Changing a small helical binder for the bacterial ribosomal protein uL22, one round at a time

The target is the large ribosomal subunit protein uL22 from Bacteria.

Target sequence: MVEAHATARYVRTSAQKAGLVLDIIRGRDVNSALTTLRFAKKSVARDIEKVLRSAIANAQQQDGFMGDVDRLYVSSCHANQGPGMKRVRPAPMGRAFRVVKRTAHLTVRVAEREVLPTKKKALKKNDSTDDA

Starting binder: SEREEEYRRLKEIYEMLILLYIVLKKWRDDDEEDEEEDEEEFEKELEEIRRRIEELKRKIEELEQ

Predicted complex (target, then binder):
């Protein structure tokens, strides 16, 4: 069973905002998650897409992976609060002032779905051990 | 079948886009005023997502016939 993760650190977003988007993709097939995230080109969704793609690539590098990305799903994901980033922002009146931008550390884990029948099986008396 | 799988996939993306739209719109309402030019670009992204949601709705309704 293949499982991998990736982490992006110091992403310029709040952990709370990132967490809301991560909640959307948690448990979804990676292909569906990627398709959805592409619609938000300038938000934290782009950063999440990058982390998801890295996790997929890490899974593809593992021994035993058969190259079937269609079987991967987002098994877990979370955002941790990172340090604040202090920036000096120029003001039109010539005085700079400081702002604190929030950061987050984004982690996405993907895994192969278990080959377990969640739909009813035909009533076979001796269920063979084929991995359907 | 492929048609049944396509239907499920479209429904899943449709639901995810609705949630994404809600989250992003909430952010606009609660966002800090760091970059005002982002508001216009942000509205374009929201409208594009809305158009995609309506497109998927039509495709899903066609498959449900």
């Amino acid at each position: 069973m293949v499982e991998a993760h990736a982490t992006a650190r110091y992403v310029r977003t709040s952990a709370q905002k990132a967490g809301l988007v991560l909640d959307i993709i948690r448990g979804r097939d990676v292909n569906s998650a990627l398709t959805t995230l592409r619609f938000a080109k300038k938000s934290v969704a782009r950063d999440i897409e990058k982390v998801l793609r890295s996790a997929i690539a890490n899974a593809q590098q593992q021994d035993g992976f058969m190259g079937d990305v269609d079987r991967l799903y987002v098994s877990s994901c979370h955002a941790n609060q990172g340090p604040g980033m202090k920036r000096v922002r120029p003001a039109p009146m010539g005085r700079a002032f400081r702002v604190v931008k929030r950061t987050a550390h984004l982690t996405v884990r993907v895994a192969e779905r278990e080959v377990l029948p969640t739909k009813k099986k035909a009533l076979k008396k001796n269920d063979s051990t084929d991995d359907a | 079948s492929e048609r049944e799988e396509e239907y499920r996939r479209l429904k899943e993306i449709y639901e995810m886009l609705i949630l994404l739209y809600i989250v992003l719109k909430k952010w606009r309402d609660d966002d800090e005023e760091d970059e005002e030019e982002d508001e216009e670009e942000f509205e374009k992204e929201l409208e594009e997502i809305r158009r995609r949601i309506e497109e998927l709705k039509r495709k899903i309704e066609e498959l449900e016939q």

The structures described here, and the effect of every mutation on binding, were computed from models of the complex and never measured at the bench, so whether any of these designs really binds is unknown.

Round 1 tried L17N on the starting design. The binder's L17 sits in its first helix, where it packed against the target's T36 and F39. L17N appears detrimental to binding, by a plain margin in the predictions. The model could not place N17 with any confidence, so there are no new contacts to read. A likely reason is that asparagine is polar and gives F39 less greasy surface than leucine did. The starting design remained the incumbent.

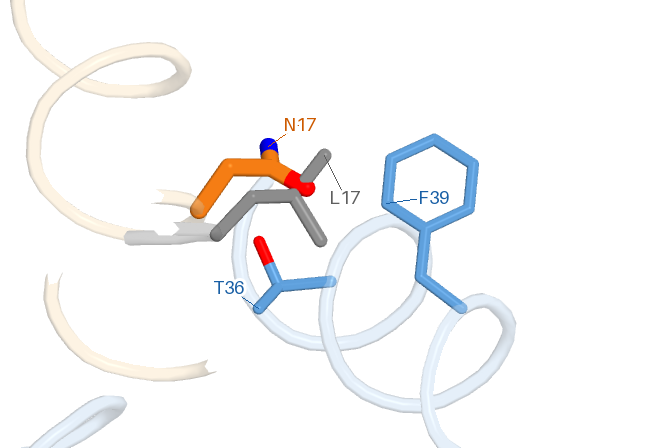
L17N close up, with the old side chain in gray, the new one in orange and the target's T36 and F39 in blue. In every panel, a dashed line is a polar contact in that particular model; the discussion ignores those that don't recur across predictions.

Round 2 paired two mutations in the binder's second helix, E41Q and E45L. E41 had formed a salt bridge with the target's K42, and the side chain of E45 had hydrogen-bonded to K42's backbone. The pair is likely a wash, with predicted binding about level with the incumbent. Q41 lost its hold on the target, while L45 packed against A40, K41 and K42. Perhaps the new packing paid for the lost charge pairing, but the two changes were never separated. Neither was kept.

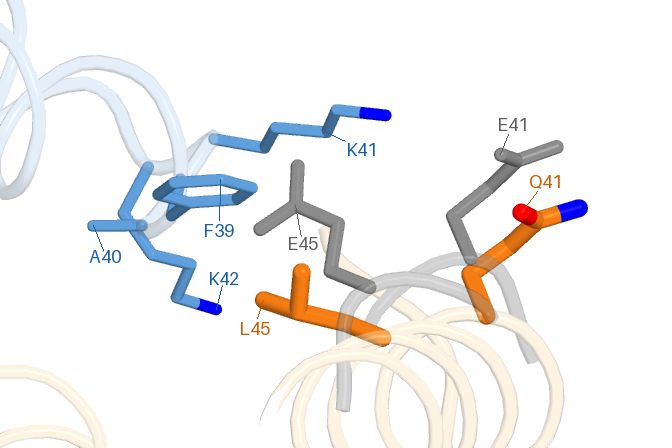
E41Q and E45L, shown with the target's F39, A40, K41 and K42.

Round 3 combined E35D, in the loop between the helices, with I49M in the second helix. E35 had no lasting contact with the target, and I49 only grazed F39. Once E35D and I49M are introduced, the binder becomes a tighter binder, according to the predictions. M49 now packed properly on F39, D35 came just within reach of K101, and the whole binder shifted a little in its modelled position. Methionine is long and flexible, which may help it cover an aromatic ring, though the pair was tested only together. Both mutations were carried forward into a new incumbent.

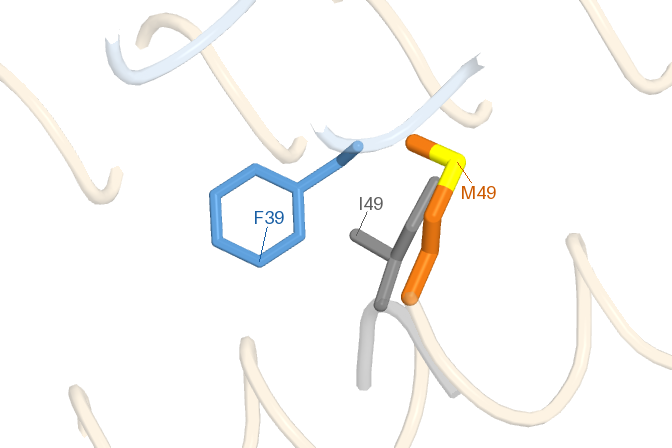
I49M beside the target's F39.

Round 4 tried E2H and E12Y, both in the first helix. E2 had touched nothing steadily, whereas E12 packed on the target's R28 and formed a salt bridge with it. Re: E2H and E12Y on this binder, the prediction is that it binds the target much more loosely. Neither new side chain could be placed reliably. The likelier culprit is E12Y, since tyrosine has no negative charge to offer an arginine, but the test does not isolate it. The incumbent stood.

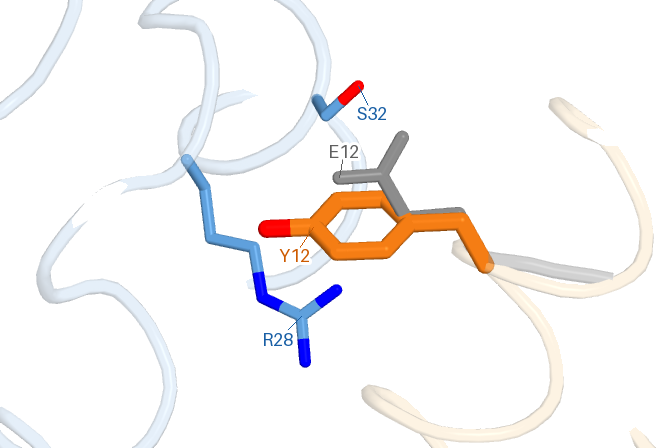
E12Y laid onto the earlier design's pose, near the target's R28 and S32.

Round 5 made a single change, I13K, in the first helix. I13 had packed against the target's S32 and T35. I13K likely disfavors complex formation, and the predicted loss was large. K13 had no dependable position in the model. The inference is that a charged lysine is costly where a compact, greasy side chain had been packed, and the target already carries many positive charges. The mutation was dropped.

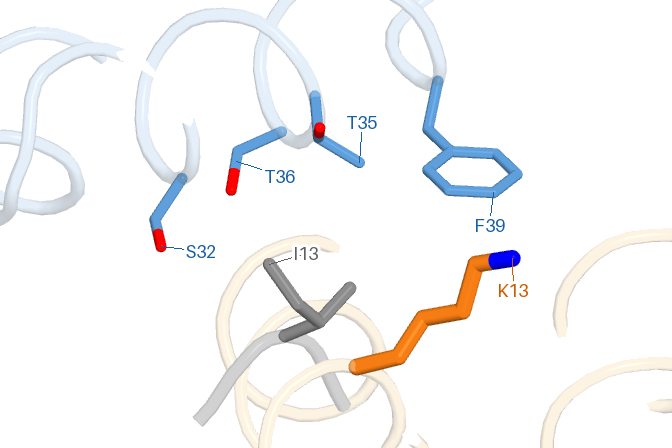
I13K, drawn with the target's S32, T35, T36 and F39.

Round 6 tried E45H in the second helix. In the incumbent, E45 packed on the target's A40, K41 and K42, and its side chain hydrogen-bonded to the backbone of K41 and K42. Following E45H, this binder is predicted to bind the target more weakly, by a plain margin. H45 kept its packing on K41 and hydrogen-bonded to the backbone of F39 instead. The binder also shifted, and the neighboring E41 lost its salt bridge with K42. Losing negative charge beside two lysines is a plausible cause. E45 stayed in place.

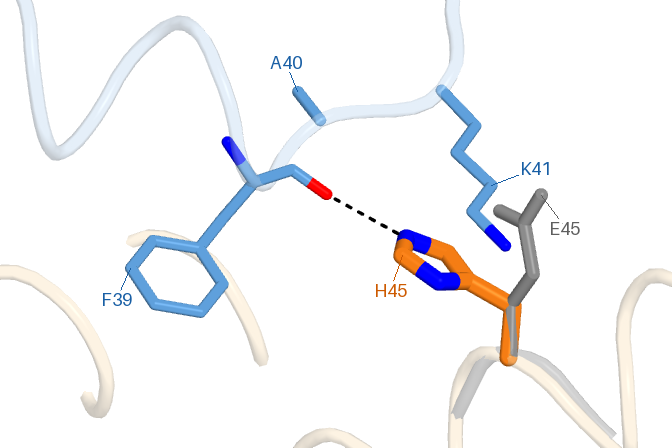
E45H with the old binder laid onto the new pose, near the target's F39, A40 and K41.

Round 7 changed two neighbors in the first helix, L19R and L20Q. The binder's L19 had packed on the target's I24, and its L20 on V21, I24 and T36. The double change appears strongly detrimental to binding in the predictions. Neither R19 nor Q20 settled into a believable position. Both mutations put polar or charged groups where leucines had met a largely greasy patch, which probably explains the drop, though not which of the two did more harm. Neither was kept.

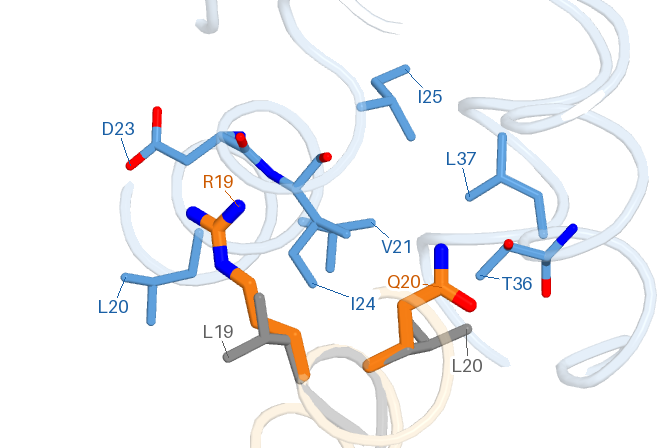
L19R and L20Q laid onto the earlier design's pose, with the target's L20, V21, D23, I24, I25, T36 and L37.

Round 8 tried M16Q and L19Q, again in the first helix. M16 was one of the binder's busiest residues, packing on the target's I24, I25, R28, S32 and T36, while L19 packed on I24 alone. The pair is likely a serious setback, with predicted binding far below the incumbent's. The model offered no reliable placement for either glutamine. Glutamine is close to methionine in length but polar, so the loss of greasy contact with I24 and I25 is a reasonable suspect. The incumbent was unchanged.

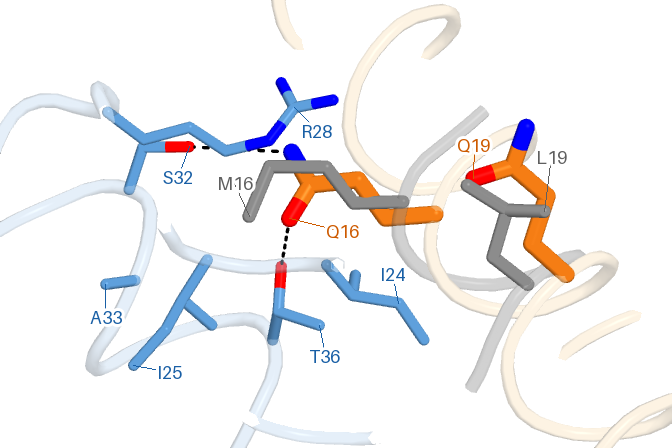
M16Q and L19Q, facing the target's I24, I25, R28, S32, A33 and T36.

Round 9 tested L24F, near the end of the first helix. L24 had made only glancing contact with the target's K17, A40 and S43. Once L24F is introduced, the binder becomes a tighter binder in the predictions. F24 packed firmly on A40 and K42, and the pose moved slightly. There were costs elsewhere, including E12's salt bridge with R28 and L20's packing on T36, while E12 gained a hydrogen bond to D29's backbone. The larger aromatic side chain probably filled space that leucine had left open. L24F joined the incumbent.

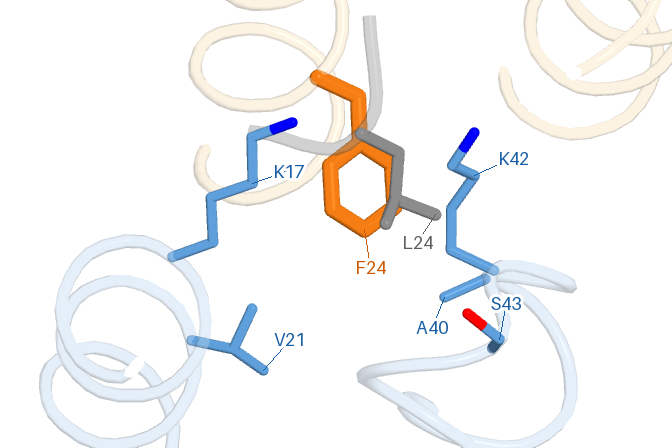
L24F beside the target's K17, V21, A40, K42 and S43.

Round 10 changed the loop with E37M. E37 had formed a salt bridge with the target's K42. Re: E37M on this binder, it is predicted to bind the target more tightly. M37 packed on K41 instead. Nearby, E45 gave up a salt bridge with K42 but gained side-chain hydrogen bonds to the backbone of both K41 and K42, and packed on A40. Methionine can lie against the greasy stretch of a lysine, and with so many acids already in this loop, one fewer may have cost little. E37M was carried forward.

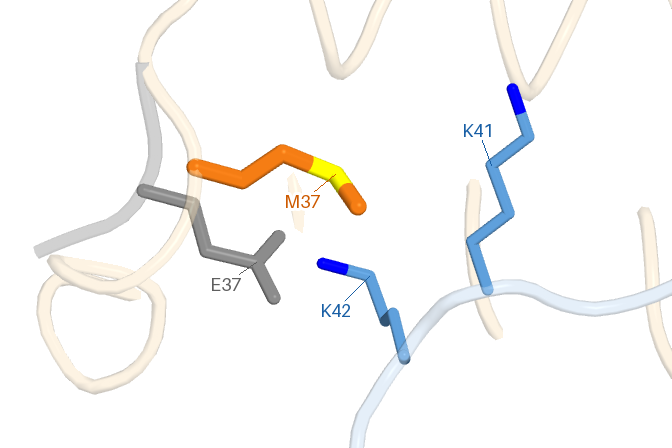
E37M near the target's K41 and K42.

Round 11 paired E33Q, in the loop, with M49R, in the second helix. E33 had no steady contact with the target, and by this point M49 was only brushing F39. The two together likely disfavor complex formation, and by a large predicted margin. Neither new residue could be placed with confidence. M49R brings a positive charge toward a face rich in lysine, a likely source of trouble, but the contacts cannot clear E33Q of blame. Both were discarded.

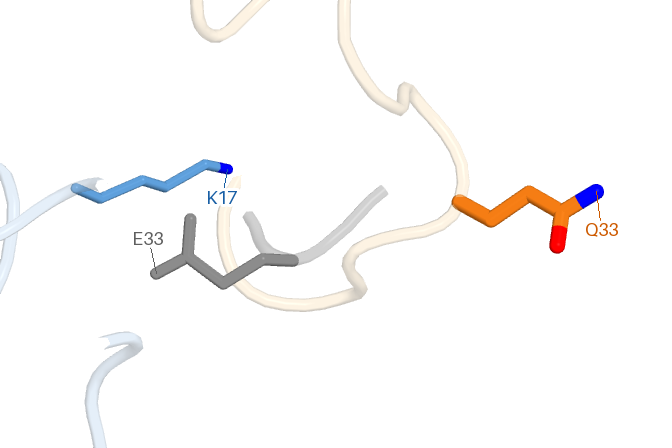
E33Q laid onto the earlier design's pose, near the target's K17.

Round 12 returned to E45H, this time with R9S in the first helix. R9 had merely skimmed the target's S32. E45 packed on A40 and K41, with side-chain hydrogen bonds to the backbone of K41 and K42. Following R9S and E45H, this binder is predicted to bind the target more strongly. H45 packed on F39, A40 and K41 and kept the hydrogen bond to K41's backbone, while M49 regained its packing on F39. S9 still only skimmed S32. The same histidine had looked worse in round 6, before F24 and M37 were present, so either the changed surroundings or R9S could account for the reversal. Both mutations were kept.

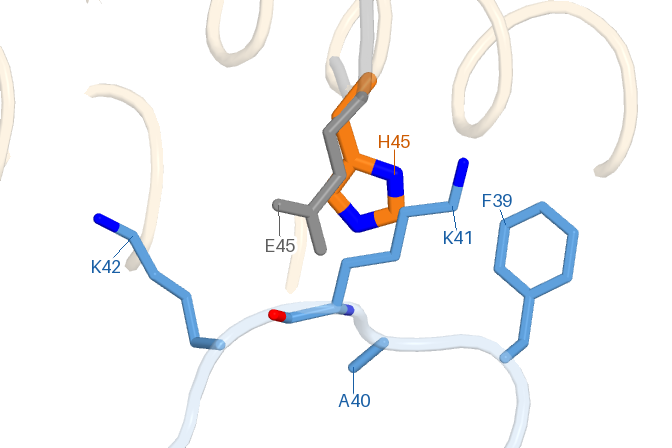
E45H with the target's F39, A40, K41 and K42.

Round 13 tried M16K in the first helix and E33Y in the loop. M16 packed on the target's I24, I25, R28, S32, A33 and T36, and E33 again touched nothing steadily. The pair appears heavily detrimental to binding in the predictions. Neither new side chain had a trustworthy position. M16K would set a positive charge near the target's R28 and among greasy residues, a probable reason for the loss, although E33Y was not tested separately. The incumbent held.

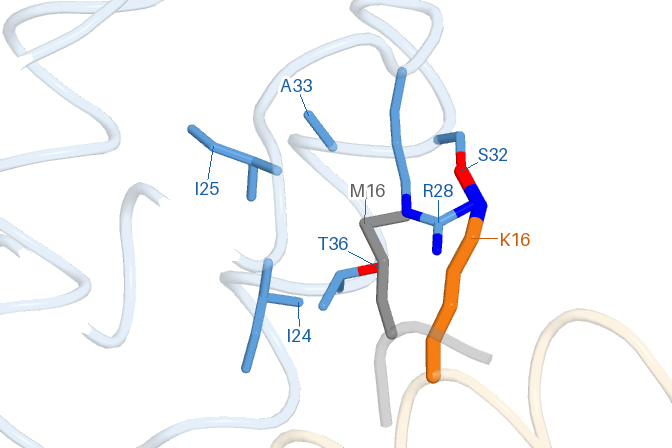
M16K among the target's I24, I25, R28, S32, A33 and T36.

Round 14 changed two loop acids, E32T and E36K. E32 had formed a salt bridge with the target's K17. E36 packed on S43 and hydrogen-bonded to both its side chain and its backbone. The double change is likely a wash, with predicted binding about the same. T32 replaced the salt bridge with a hydrogen bond to K17, and K36 lost steady contact. D35 then took up hydrogen bonds with K42 and S43, which may have made up the difference. Neither mutation was adopted.

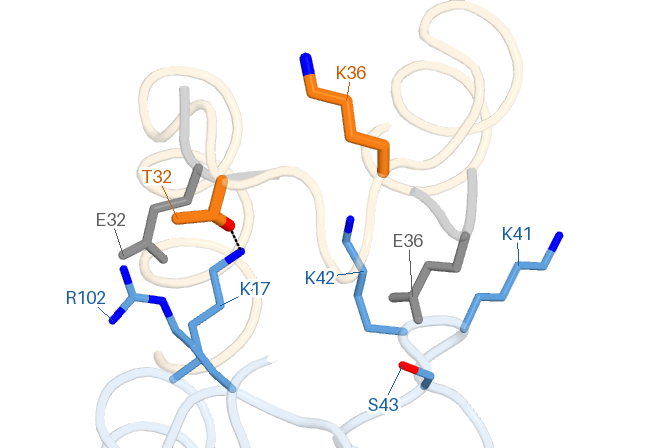
E32T and E36K, shown with the target's K17, K41, K42, S43 and R102.

Round 15 made a small change, D29E, at the end of the first helix. D29 of the binder had no steady contact with the target. Once D29E is introduced, the binder becomes neither a tighter nor a weaker binder, as far as the predictions can tell. E29 made no steady contact either. The charge was the same and the side chain only slightly longer, so little was likely to change. D29 was retained.

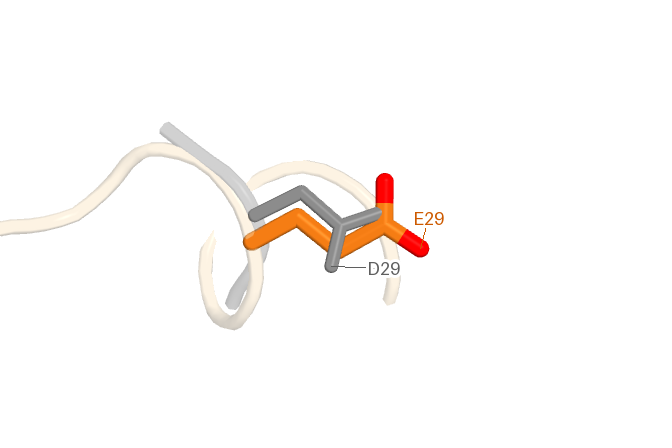
D29E, with no target residue close enough to be drawn.

Round 16 combined E15L and L19I in the first helix. E15 had formed a salt bridge with the target's R28, and L19 packed on I24. Re: E15L and L19I on this binder, it is predicted to bind the target far more loosely. L15 found no steady partner, while I19 still packed on I24. E12 picked up a salt bridge with R28 but lost its hydrogen bond to D29's backbone, and packing by M16 and H45 thinned. The lost charge at position 15 is a reasonable suspect, though the contacts do not fully explain so large a drop. Both mutations were rejected.

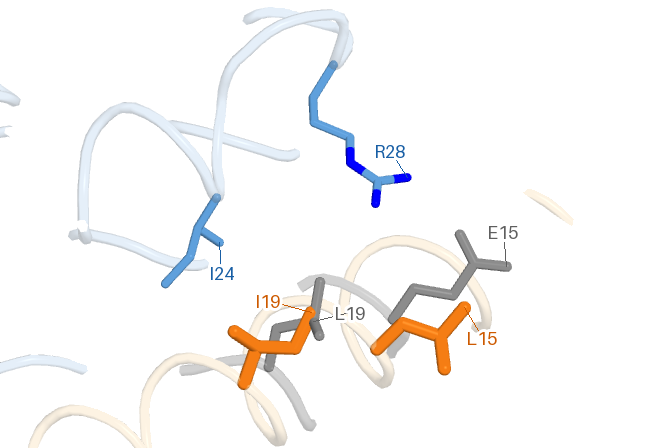
E15L and L19I near the target's I24 and R28.

Round 17 tried E12W in the first helix with E36F in the loop. E12 packed on R28 and S32, hydrogen-bonded to S32 and to D29's backbone, and sat close to D29's like charge. E36 packed on S43 and hydrogen-bonded to its side chain and backbone. The two together likely disfavor complex formation, with a large predicted loss. Neither aromatic side chain could be placed confidently. Both replaced charged residues that had been hydrogen-bonding, which tryptophan and phenylalanine are poorly suited to imitate here. The incumbent remained.

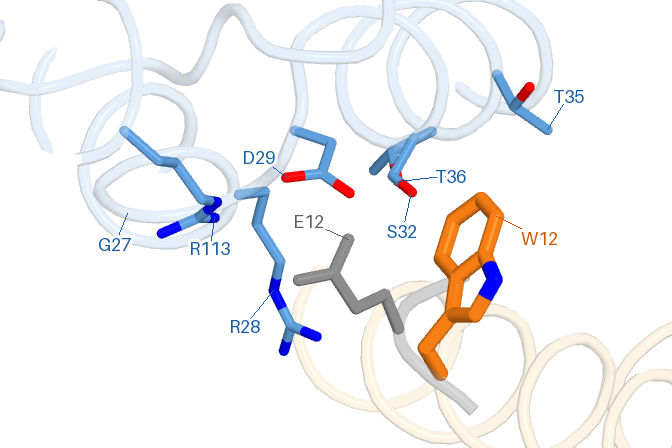
E12W, drawn with the target's G27, R28, D29, S32, T35, T36 and R113.

Round 18 tested L19K alone. L19 packed on the target's I24. Following L19K, this binder is predicted to bind the target about as strongly as before. K19 still packed on I24, even with its charge close to that of R28, and L17 lost its packing on T36. Lysine's long greasy stretch may have stood in for leucine well enough to offset the charge. With no gain, L19 stayed.

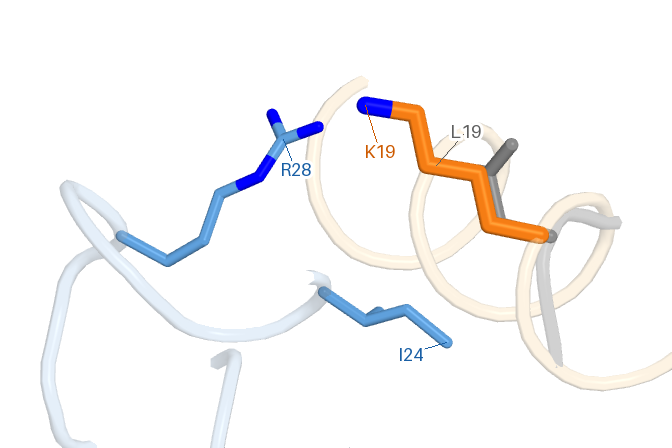
L19K beside the target's I24 and R28.

Round 19 tried E5R, near the start of the first helix. E5 had no steady contact with the target. E5R appears inconsequential for binding in the predictions. R5 made no steady contact either, so even a reversal of charge had little to act on. E5 was kept.

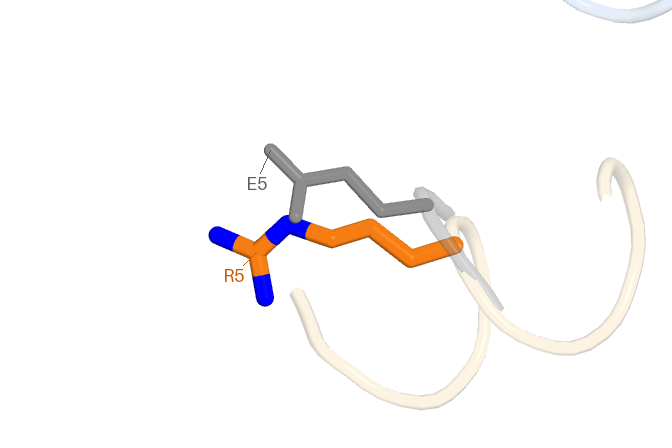
E5R, with no target residue close enough to be drawn.

The best design overall was therefore the one from round 12, carrying R9S, L24F, E35D, E37M, E45H and I49M. It is predicted to bind far better than the starting design, and its modelled interface is a confident one.

Final binder: SEREEEYRSLKEIYEMLILLYIVFKKWRDDDEEDDEMDEEEFEKHLEEMRRRIEELKRKIEELEQ

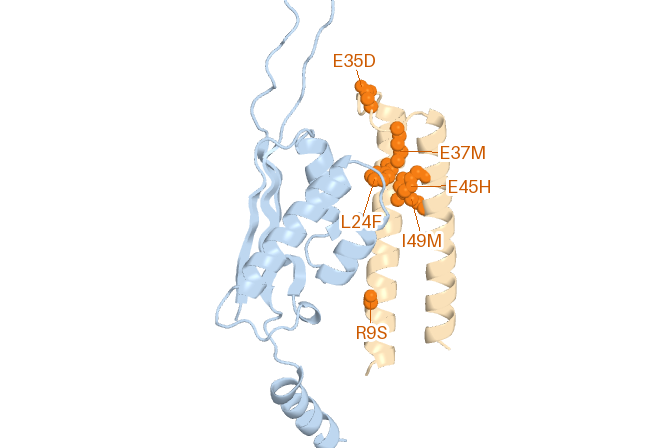
The whole final complex, target in pale blue and binder in pale orange, with the side chains that differ from the start as orange spheres.

What the predictions favor for this target is a first helix with a greasy stripe. I13, M16, L17 and L20 lie against a patch formed by the target's V21, I24, I25, S32, T35 and T36, and call for greasy side chains. Polar or charged replacements at these positions never helped. The evidence is cleanest for I13 and L17, which were changed alone, and less so for M16 and L20, which were changed only alongside others. L19, at the edge, is more forgiving, since lysine alone was tolerated there.

Next to that stripe, the target's R28 favors acids. E12 and E15 supply them, and every replacement tried at either position came with a large predicted loss, though always with a partner mutation.

Further along, the target's F39 to S43 stretch favors side chains that can lie over it: an aromatic at 24, and methionine at 37 and probably at 49. Acids in the loop can pair with K17 and K42, but they are not all essential, since E37 was better replaced and the E32T and E36K pair cost nothing. Position 45 depends on its surroundings. Histidine looked worse there at first and was later part of a better design.

The things to avoid are polar or positive groups inside the greasy stripe, and probably added positive charge facing the target's lysines and R28. Changes at positions that touch nothing, such as 5 and 29, are predicted to do little.